User: The target is an archaeal radical SAM protein, possibly just one domain of it: MGEGREPPLLVVSTLVVPHYVDEHEIFNIANYIAEINPETPYVLLAFAPQHLMHDVPTTSRRQMEKVYKAAQEAGLKNIYIGNPWLLR
The starting antibody Fv, numbered sequentially along each chain, is: VH: EVQLVESGAEVKKPGSSVKVSCKASGGTFRNYRYTWVRQAPGQGLEWVGGFNANRGTANYAQKFQGRVTITADESTSTAYMELTSLTSEDTAVYYCARRRLGSDNYFDPWGQGTLVTVSS VL: DIQLTQSPSSLSASVGDRVTITCQASQDVKSWLNWYQQKPGKAPNLLIYDADSLYTGVPSRFRGSGSGTDFTFTISSLQPEDIATYYCQQYGPDPVTFGQGTRLEIK

Here is the predicted structure of the unmutated complex.
């Protein structure tokens, strides 16, 4: 009967838009999150251009690998890749 | 120009300990990961452990766990590696190296190396 | 731990030859692989980072390629000053690991 209740989980995400978001930016964001709580889930979302943004490329596998590593180095424990089917 | 300058060569007896220093010139100390890599005579490169100066945390290769401690003094821009319970198998050149956190994925610069000789 | 196996362990080649060294990882390391050159009595020097990126000031005859578990390092035209031991190194998960090294000599 006496079951505990957990607080809501905060999840942070960043859309990895090529030429606008790089590993340095991701490291700074992740470092800020980790200073609050290193267990906070962080989702790195692959970007695909829409018809309105067709001059910006899709997030590459290489770019996602770099930003993922940067988030790890900031000390985050729970890093996830969103839209992985977009990566080439 | 950034340099890593290590302490001088050491001769130690089995069972003793050694502490190697690595003083950095240039760059903001907390922006880097400092690491130690050793090389026994005629052998390859072996990672000993590293220190994330941003988080203030160290981690070590499994084979050194319990015998190695990596610390740092930000005020002097110096990293330290202490290895205890030395045996002749610990005879090696100990290199420090560093890497910028969040952007660089390679070790550069490297220190000149510290020869540690363990003999009776 | 991720093992890196270099092939060959040693080789001899003539000046002007194309030299190829391979590095195989026991697990997927994505593109997190570097190549270093080490001459006797010296610290390693970075040549290639992120599998295929040439480090500043490194001659263009050096090239890297590959991803995942299979990586290749090539010297397009061997020079006398290229006598050294070459190491691959992954920086994915800790522990950081190195290949066993490839000793390159001139015939």
């Amino acid at each position: 009967m006496g079951e505990g209740r957990e607080p809501p989980l905060l999840v942070v995400s960043t859309l990895v838009v090529p030429h606008y978001v790089d590993e340095h930016e991701i490291f700074n964001i992740a470092n800020y999150i980790a200073e609050i709580n290193p267990e906070t889930p962080y989702v790195l979302l692959a970007f695909a251009p829409q018809h309105l943004m067709h001059d910006v490329p899709t997030t590459s596998r290489r770019q996602m690998e770099k930003v993922y590593k940067a988030a790890q180095e900031a000390g985050l424990k729970n890093i996830y890749i969103g839209n992985p089917w977009l990566l080439r | 120009e950034v340099q890593l300058v290590e302490s001088g060569a050491e001769v130690k007896k089995p069972g003793s300990s050694v502490k190697v220093s690595c003083k950095a010139s240039g760059g903001t100390f907390r922006n880097y990961r400092y690491t130690w890599v050793r090389q026994a005579p005629g052998q390859g490169l072996e990672w000993v452990g590293g220190f994330n100066a941003n988080r203030g945390t160290a981690n070590y290769a499994q084979k050194f766990q319990g015998r190695v401690t990596i610390t740092a003094d930000e005020s002097t821009s110096t990293a330290y590696m202490e290895l205890t319970s030395l045996t002749s198998e610990d005879t090696a050149v100990y290199y420090c190296a560093r890497r910028r956190l969040g952007s660089d994925n390679y070790f550069d610069p490297w220190g000149q190396g510290t020869l540690v000789t363990v003999s009776s | 731990d991720i093992q890196l196996t270099q092939s060959p362990s040693s080789l001899s080649a003539s000046v002007g030859d194309r030299v190829t060294i391979t590095c195989q990882a026991s697990q997927d390391v994505k593109s997190w692989l570097n190549w270093y050159q080490q001459k006797p009595g010296k610290a390693p020097n970075l040549l290639i980072y992120d599998a295929d990126s040439l480090y500043t000031g490194v001659p263009s005859r050096f090239r890297g390629s590959g991803s995942g578990t299979d990586f290749t390092f090539t010297i397009s035209s061997l020079q006398p000053e290229d006598i050294a031991t070459y190491y691959c190194q992954q920086y994915g998960p800790d522990p950081v690991t190195f290949g066993q090294g490839t000793r390159l000599e001139i015939k």

Advisor: All structures and binding effects here are computed estimates that only experiments could confirm.

User: Does light-chain W32F tend to improve or spoil binding?

Advisor: It is predicted to improve it, and becomes the incumbent. In CDR-L1, tryptophan lies against the target's helical E65 and K69. Phenylalanine keeps those contacts and adds K66, perhaps because a smaller ring fits better among their long side chains. Heavy-chain R55 also gains a hydrogen bond to the target's A74 backbone.

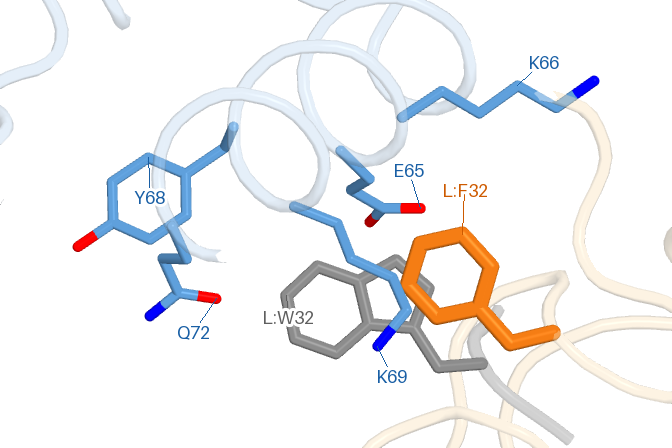
Light-chain W32F near target E65, K66 and K69, with the old side chain gray, the new one orange and target residues blue. Only one of the repeated predictions is pictured each time, with dashes for its possible hydrogen bonds; the text counts only contacts that most of the models share.

User: If heavy-chain N52M+N105F were the only difference from the incumbent, would binding remain the same?

Advisor: No, it is expected to increase, so both mutations carry forward. In CDR-H2, N52 only grazes target E73, whereas methionine rests against it. In CDR-H3, phenylalanine extends position 105's contact from target K69 to K66. Nonpolar groups can suit the hydrocarbon stems of charged residues, but neither mutation can be credited alone.

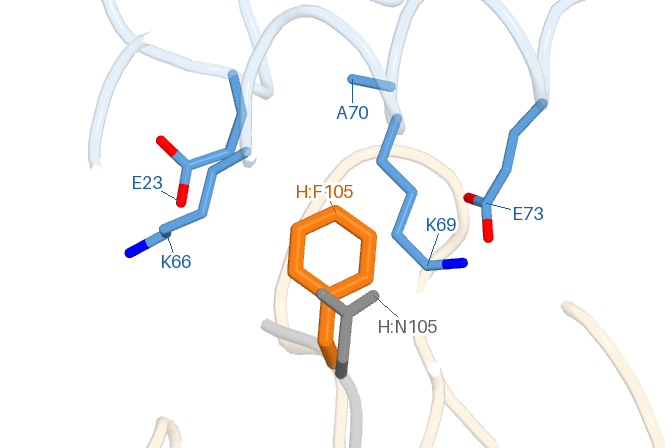
Heavy-chain N105F with target K66, K69, A70 and E73.

User: What consequence does heavy-chain S103T have for binding?

Advisor: Essentially none is predicted, and the incumbent stays. This CDR-H3 serine touches target H24. Threonine, with its extra methyl group, also reaches E23, without apparent benefit.

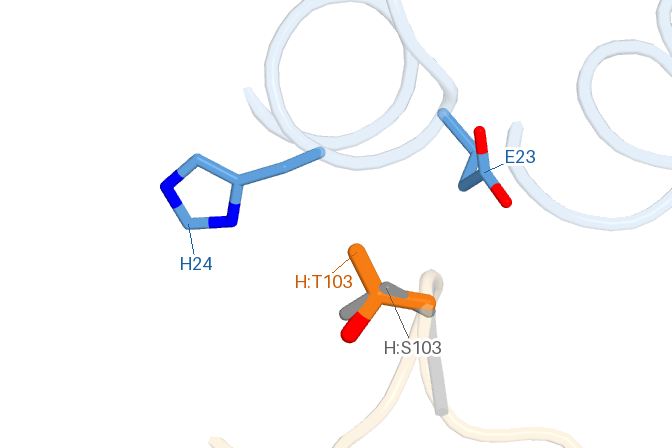
Heavy-chain S103T beside target E23 and H24.

User: Does heavy-chain F105G help or hurt?

Advisor: Neither, by prediction, so F105 stays. Glycine gives up the ring's contacts with target K66 and K69, and heavy-chain D104 ends up near the like-charged target E23. Possibly in compensation, heavy-chain R30 forms a salt bridge with target E35, and heavy-chain G102 a backbone hydrogen bond with target H24. The ring appears dispensable.

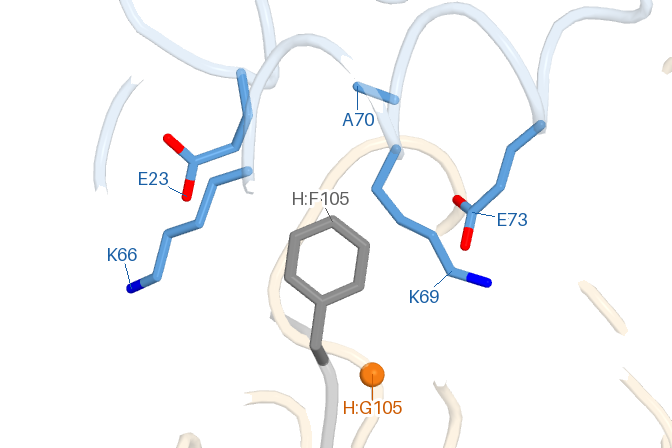
Heavy-chain F105G with target E23, K66, K69 and E73.

User: With only light-chain A51P changed, would binding stay the same?

Advisor: Yes, the computed binding is about the same, and alanine is kept. Either residue merely brushes target R62 from CDR-L2, so there seems little to gain or lose.

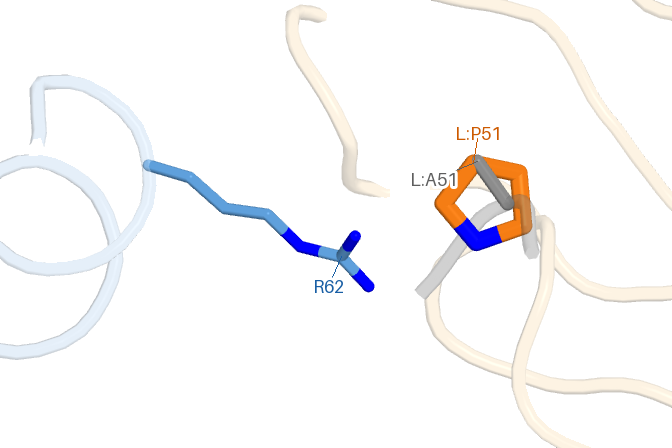
Light-chain A51P near target R62.

User: What effect does heavy-chain L101F + light-chain Y91L have?

Advisor: Predicted binding is essentially unchanged, so neither is adopted. In CDR-H3, phenylalanine keeps leucine's contact with target F27 and adds E73, while heavy-chain M52 loses touch with E73. In CDR-L3, leucine loses tyrosine's packing against target K69 but preserves the backbone hydrogen bond to it. These gains and losses may cancel.

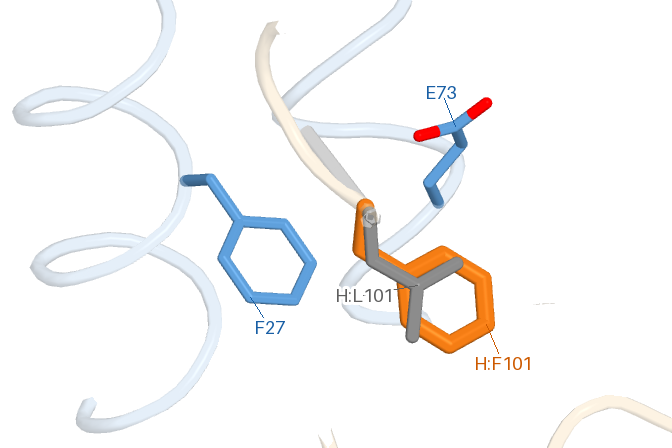
Heavy-chain L101F with target F27 and E73.

User: Is light-chain D50R likely to improve or spoil binding?

Advisor: It is predicted to spoil it badly, and is dropped. This CDR-L2 aspartate lies against target K66, forms a salt bridge with it, and makes a backbone hydrogen bond to target R62. The variant has no reliable placement on the target, so its contacts are unknown. A bulky positive residue facing lysine and arginine plausibly causes repulsion.

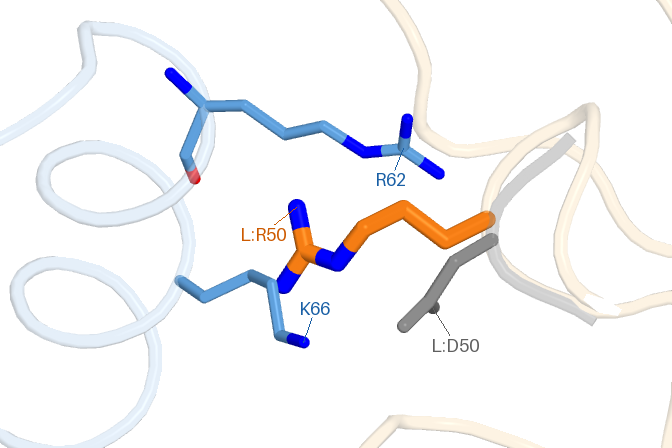
Light-chain D50R laid onto the earlier design's pose, near target R62 and K66.

User: Would light-chain F32W+P95W leave binding as it is?

Advisor: No, it is expected to decrease, and the incumbent stands. Tryptophan at 32 retains target E65 and K69 but loses K66. Position 95 in CDR-L3 makes no lasting contact with either residue there, though nearby light-chain G92 loses its backbone hydrogen bond to K69. The result agrees with the earlier preference for F32, but P95W may contribute.

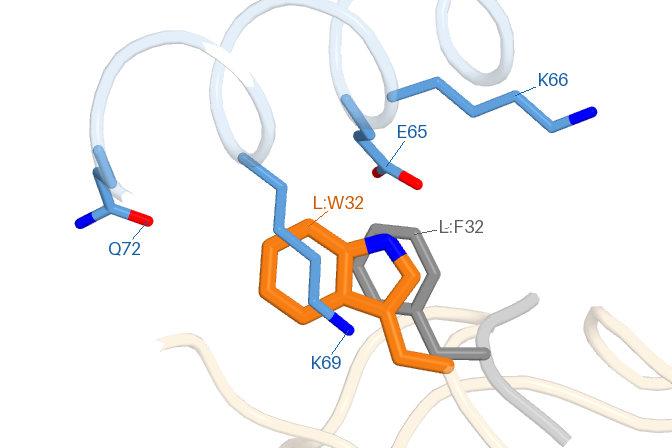
Light-chain F32W with target E65, K66 and K69.

User: What does heavy-chain R99I + light-chain F32N do to binding?

Advisor: Modelled binding becomes weaker, so both are rejected. Isoleucine in CDR-H3 forfeits arginine's salt bridge with target E73. The small, polar asparagine loses the ring's contacts with target E65, K66 and K69, and light-chain S31 slips off target R62. New heavy-chain contacts with target H24, E35 and E73 apparently fall short of compensating. Either mutation could be responsible.

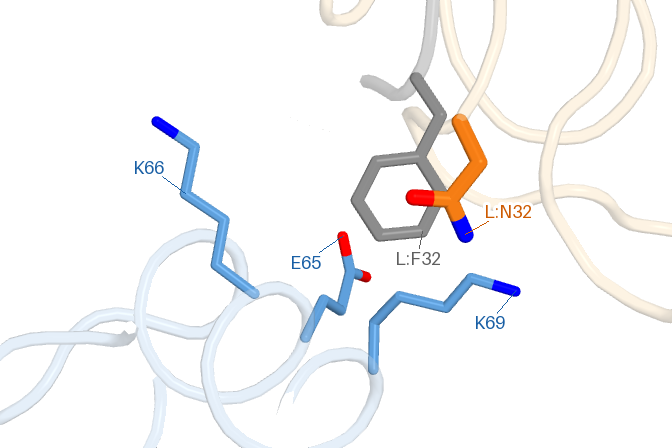
Light-chain F32N near target E65, K66 and K69.

User: Does heavy-chain L101D + light-chain D50G tend to help or harm binding?

Advisor: It is predicted to harm it, and the incumbent remains. Aspartate at 101 still touches target F27 but brings negative charge close to E73. Glycine at 50 keeps the backbone hydrogen bond to target R62 while losing the packing and salt bridge with K66. Heavy-chain R33 gains a salt bridge to E73, but other packing around the helix is lost. Both mutations look electrostatically unfavorable, and their effects cannot be separated.

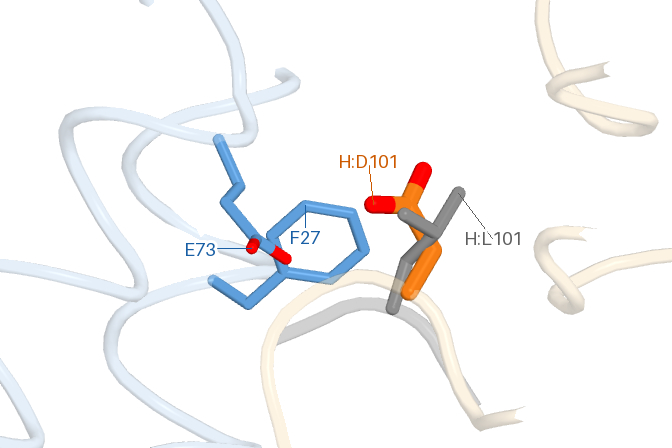
Heavy-chain L101D with target F27 and E73.

User: If light-chain Y91F were the only change, would binding hold steady?

Advisor: Yes, roughly, in the prediction, and tyrosine stays. Phenylalanine no longer rests against target K69 but keeps the backbone hydrogen bond, while heavy-chain L101 picks up target E73. As with leucine here, the bond survives a side-chain swap, which may explain the tolerance.

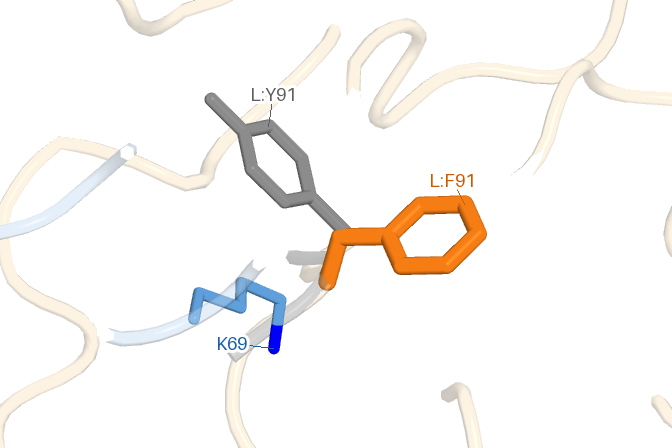
Light-chain Y91F beside target K69.

User: What consequence does heavy-chain R99H+S103T have?

Advisor: Predicted binding becomes stronger, making this design the incumbent. Histidine replaces the salt bridge to target E73 with a hydrogen bond and close packing, and threonine again adds target E23 to H24. Heavy-chain L101 now touches E73 as M52 lets go, light-chain Y91 hydrogen-bonds to E73, and heavy-chain R55 bonds to the target's A34 backbone.

Since S103T alone was neutral, R99H is the likelier cause, though the two may cooperate. Its compact polar ring may let other residues gather around E73.

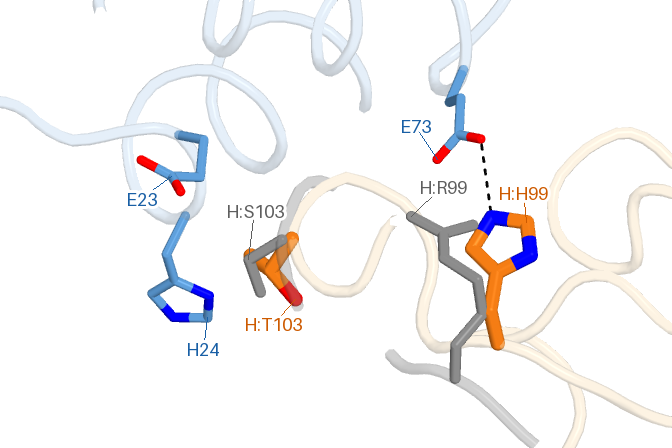
Heavy-chain R99H+S103T with target E23, H24 and E73.

User: Does heavy-chain G102M tend to improve or spoil binding?

Advisor: It is predicted to spoil it severely, so glycine stays. Methionine reaches from CDR-H3 to target H24 and F27, but glycine's backbone hydrogen bond to target E73 disappears. Heavy-chain N54 also loses its bond to the E73 backbone, T103 leaves target H24, and F105 leaves target K66. The loop probably needs glycine's small size or flexibility to sit this close.

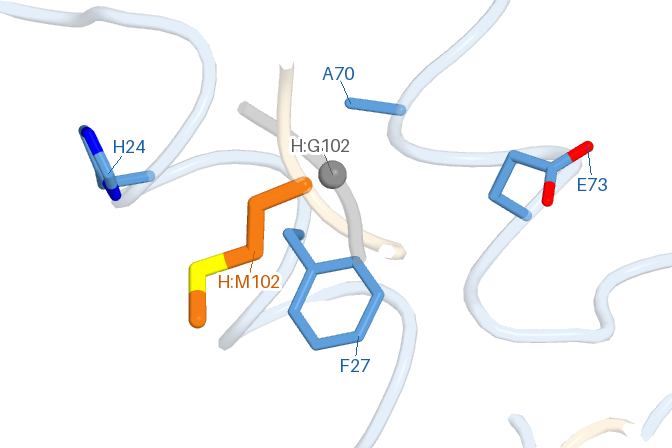
Heavy-chain G102M among target H24, F27, A70 and E73.

User: Would binding remain the same with light-chain S53E?

Advisor: Yes, it is expected to be about the same, and serine is kept. Both residues only skim target R62 from CDR-L2. Glutamate offers a complementary charge but forms no salt bridge.

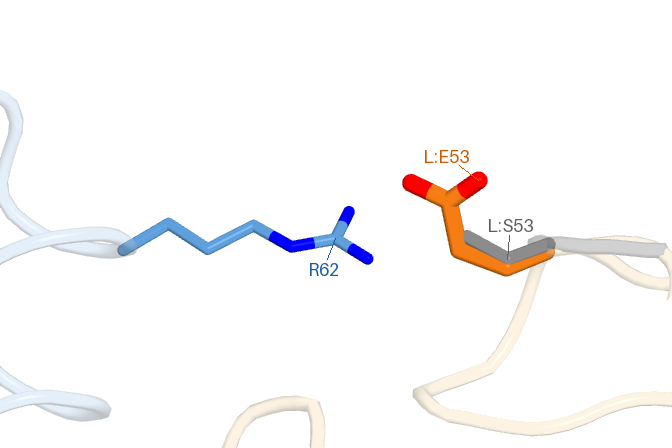
Light-chain S53E near target R62.

User: How does light-chain Y91F+P93V affect binding?

Advisor: Modelled binding hardly changes, so the incumbent stands. Phenylalanine keeps the backbone bond to target K69 but loses the packing there and the hydrogen bond to E73. In CDR-L3, P93 has no persistent contact and valine just grazes K69. Heavy-chain M52 regains E73, while light-chain D50 loses packing against target K66. The tyrosine's bond to E73 therefore seems optional.

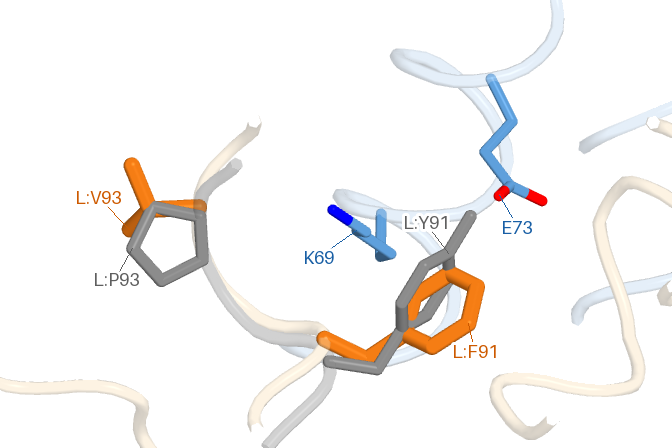
Light-chain Y91F+P93V with target K69 and E73.

User: Which design is best overall?

Advisor: The one carrying light-chain W32F and heavy-chain N52M+R99H+S103T+N105F. It is predicted to bind far better than the start, with moderate confidence in the modelled interface.

Its sequence is: VH: EVQLVESGAEVKKPGSSVKVSCKASGGTFRNYRYTWVRQAPGQGLEWVGGFMANRGTANYAQKFQGRVTITADESTSTAYMELTSLTSEDTAVYYCARHRLGTDFYFDPWGQGTLVTVSS VL: DIQLTQSPSSLSASVGDRVTITCQASQDVKSFLNWYQQKPGKAPNLLIYDADSLYTGVPSRFRGSGSGTDFTFTISSLQPEDIATYYCQQYGPDPVTFGQGTRLEIK

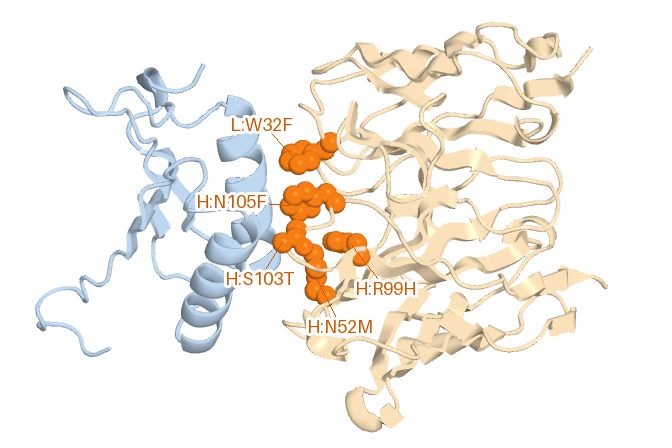
The whole final complex, with the target pale blue, the binder pale orange and side chains that differ from the start as orange spheres.

User: What does this target want from a binder?

Advisor: The predictions favor a binder that follows the charged helical face from R62 to E73 and reaches across to H24 and F27.

On the light chain, they favor a negative residue at 50, opposite target K66, with D52 pairing with target R62. At 32, phenylalanine is preferred to tryptophan for covering target E65, K66 and K69. Positions 91 and 92 hold K69 through their backbones, and 91 accepts other large hydrophobic side chains.

On the heavy chain, they favor surrounding target E73 with a hydrogen-bonding residue at 99, histidine in the best design, a hydrophobic residue at 101 that also meets target F27, and glycine at 102. N54 and R55 add bonds to the target backbone. Heavy-chain 103 and 105 and light-chain 51 and 53 tolerate the substitutions tried.

Above all, the predictions argue against positive charge at light-chain 50 and bulk at heavy-chain 102. Less certainly, since these changes came in pairs, they disfavor an acid at heavy-chain 101, a nonpolar residue at heavy-chain 99, and losing the ring at light-chain 32 or the acid at light-chain 50.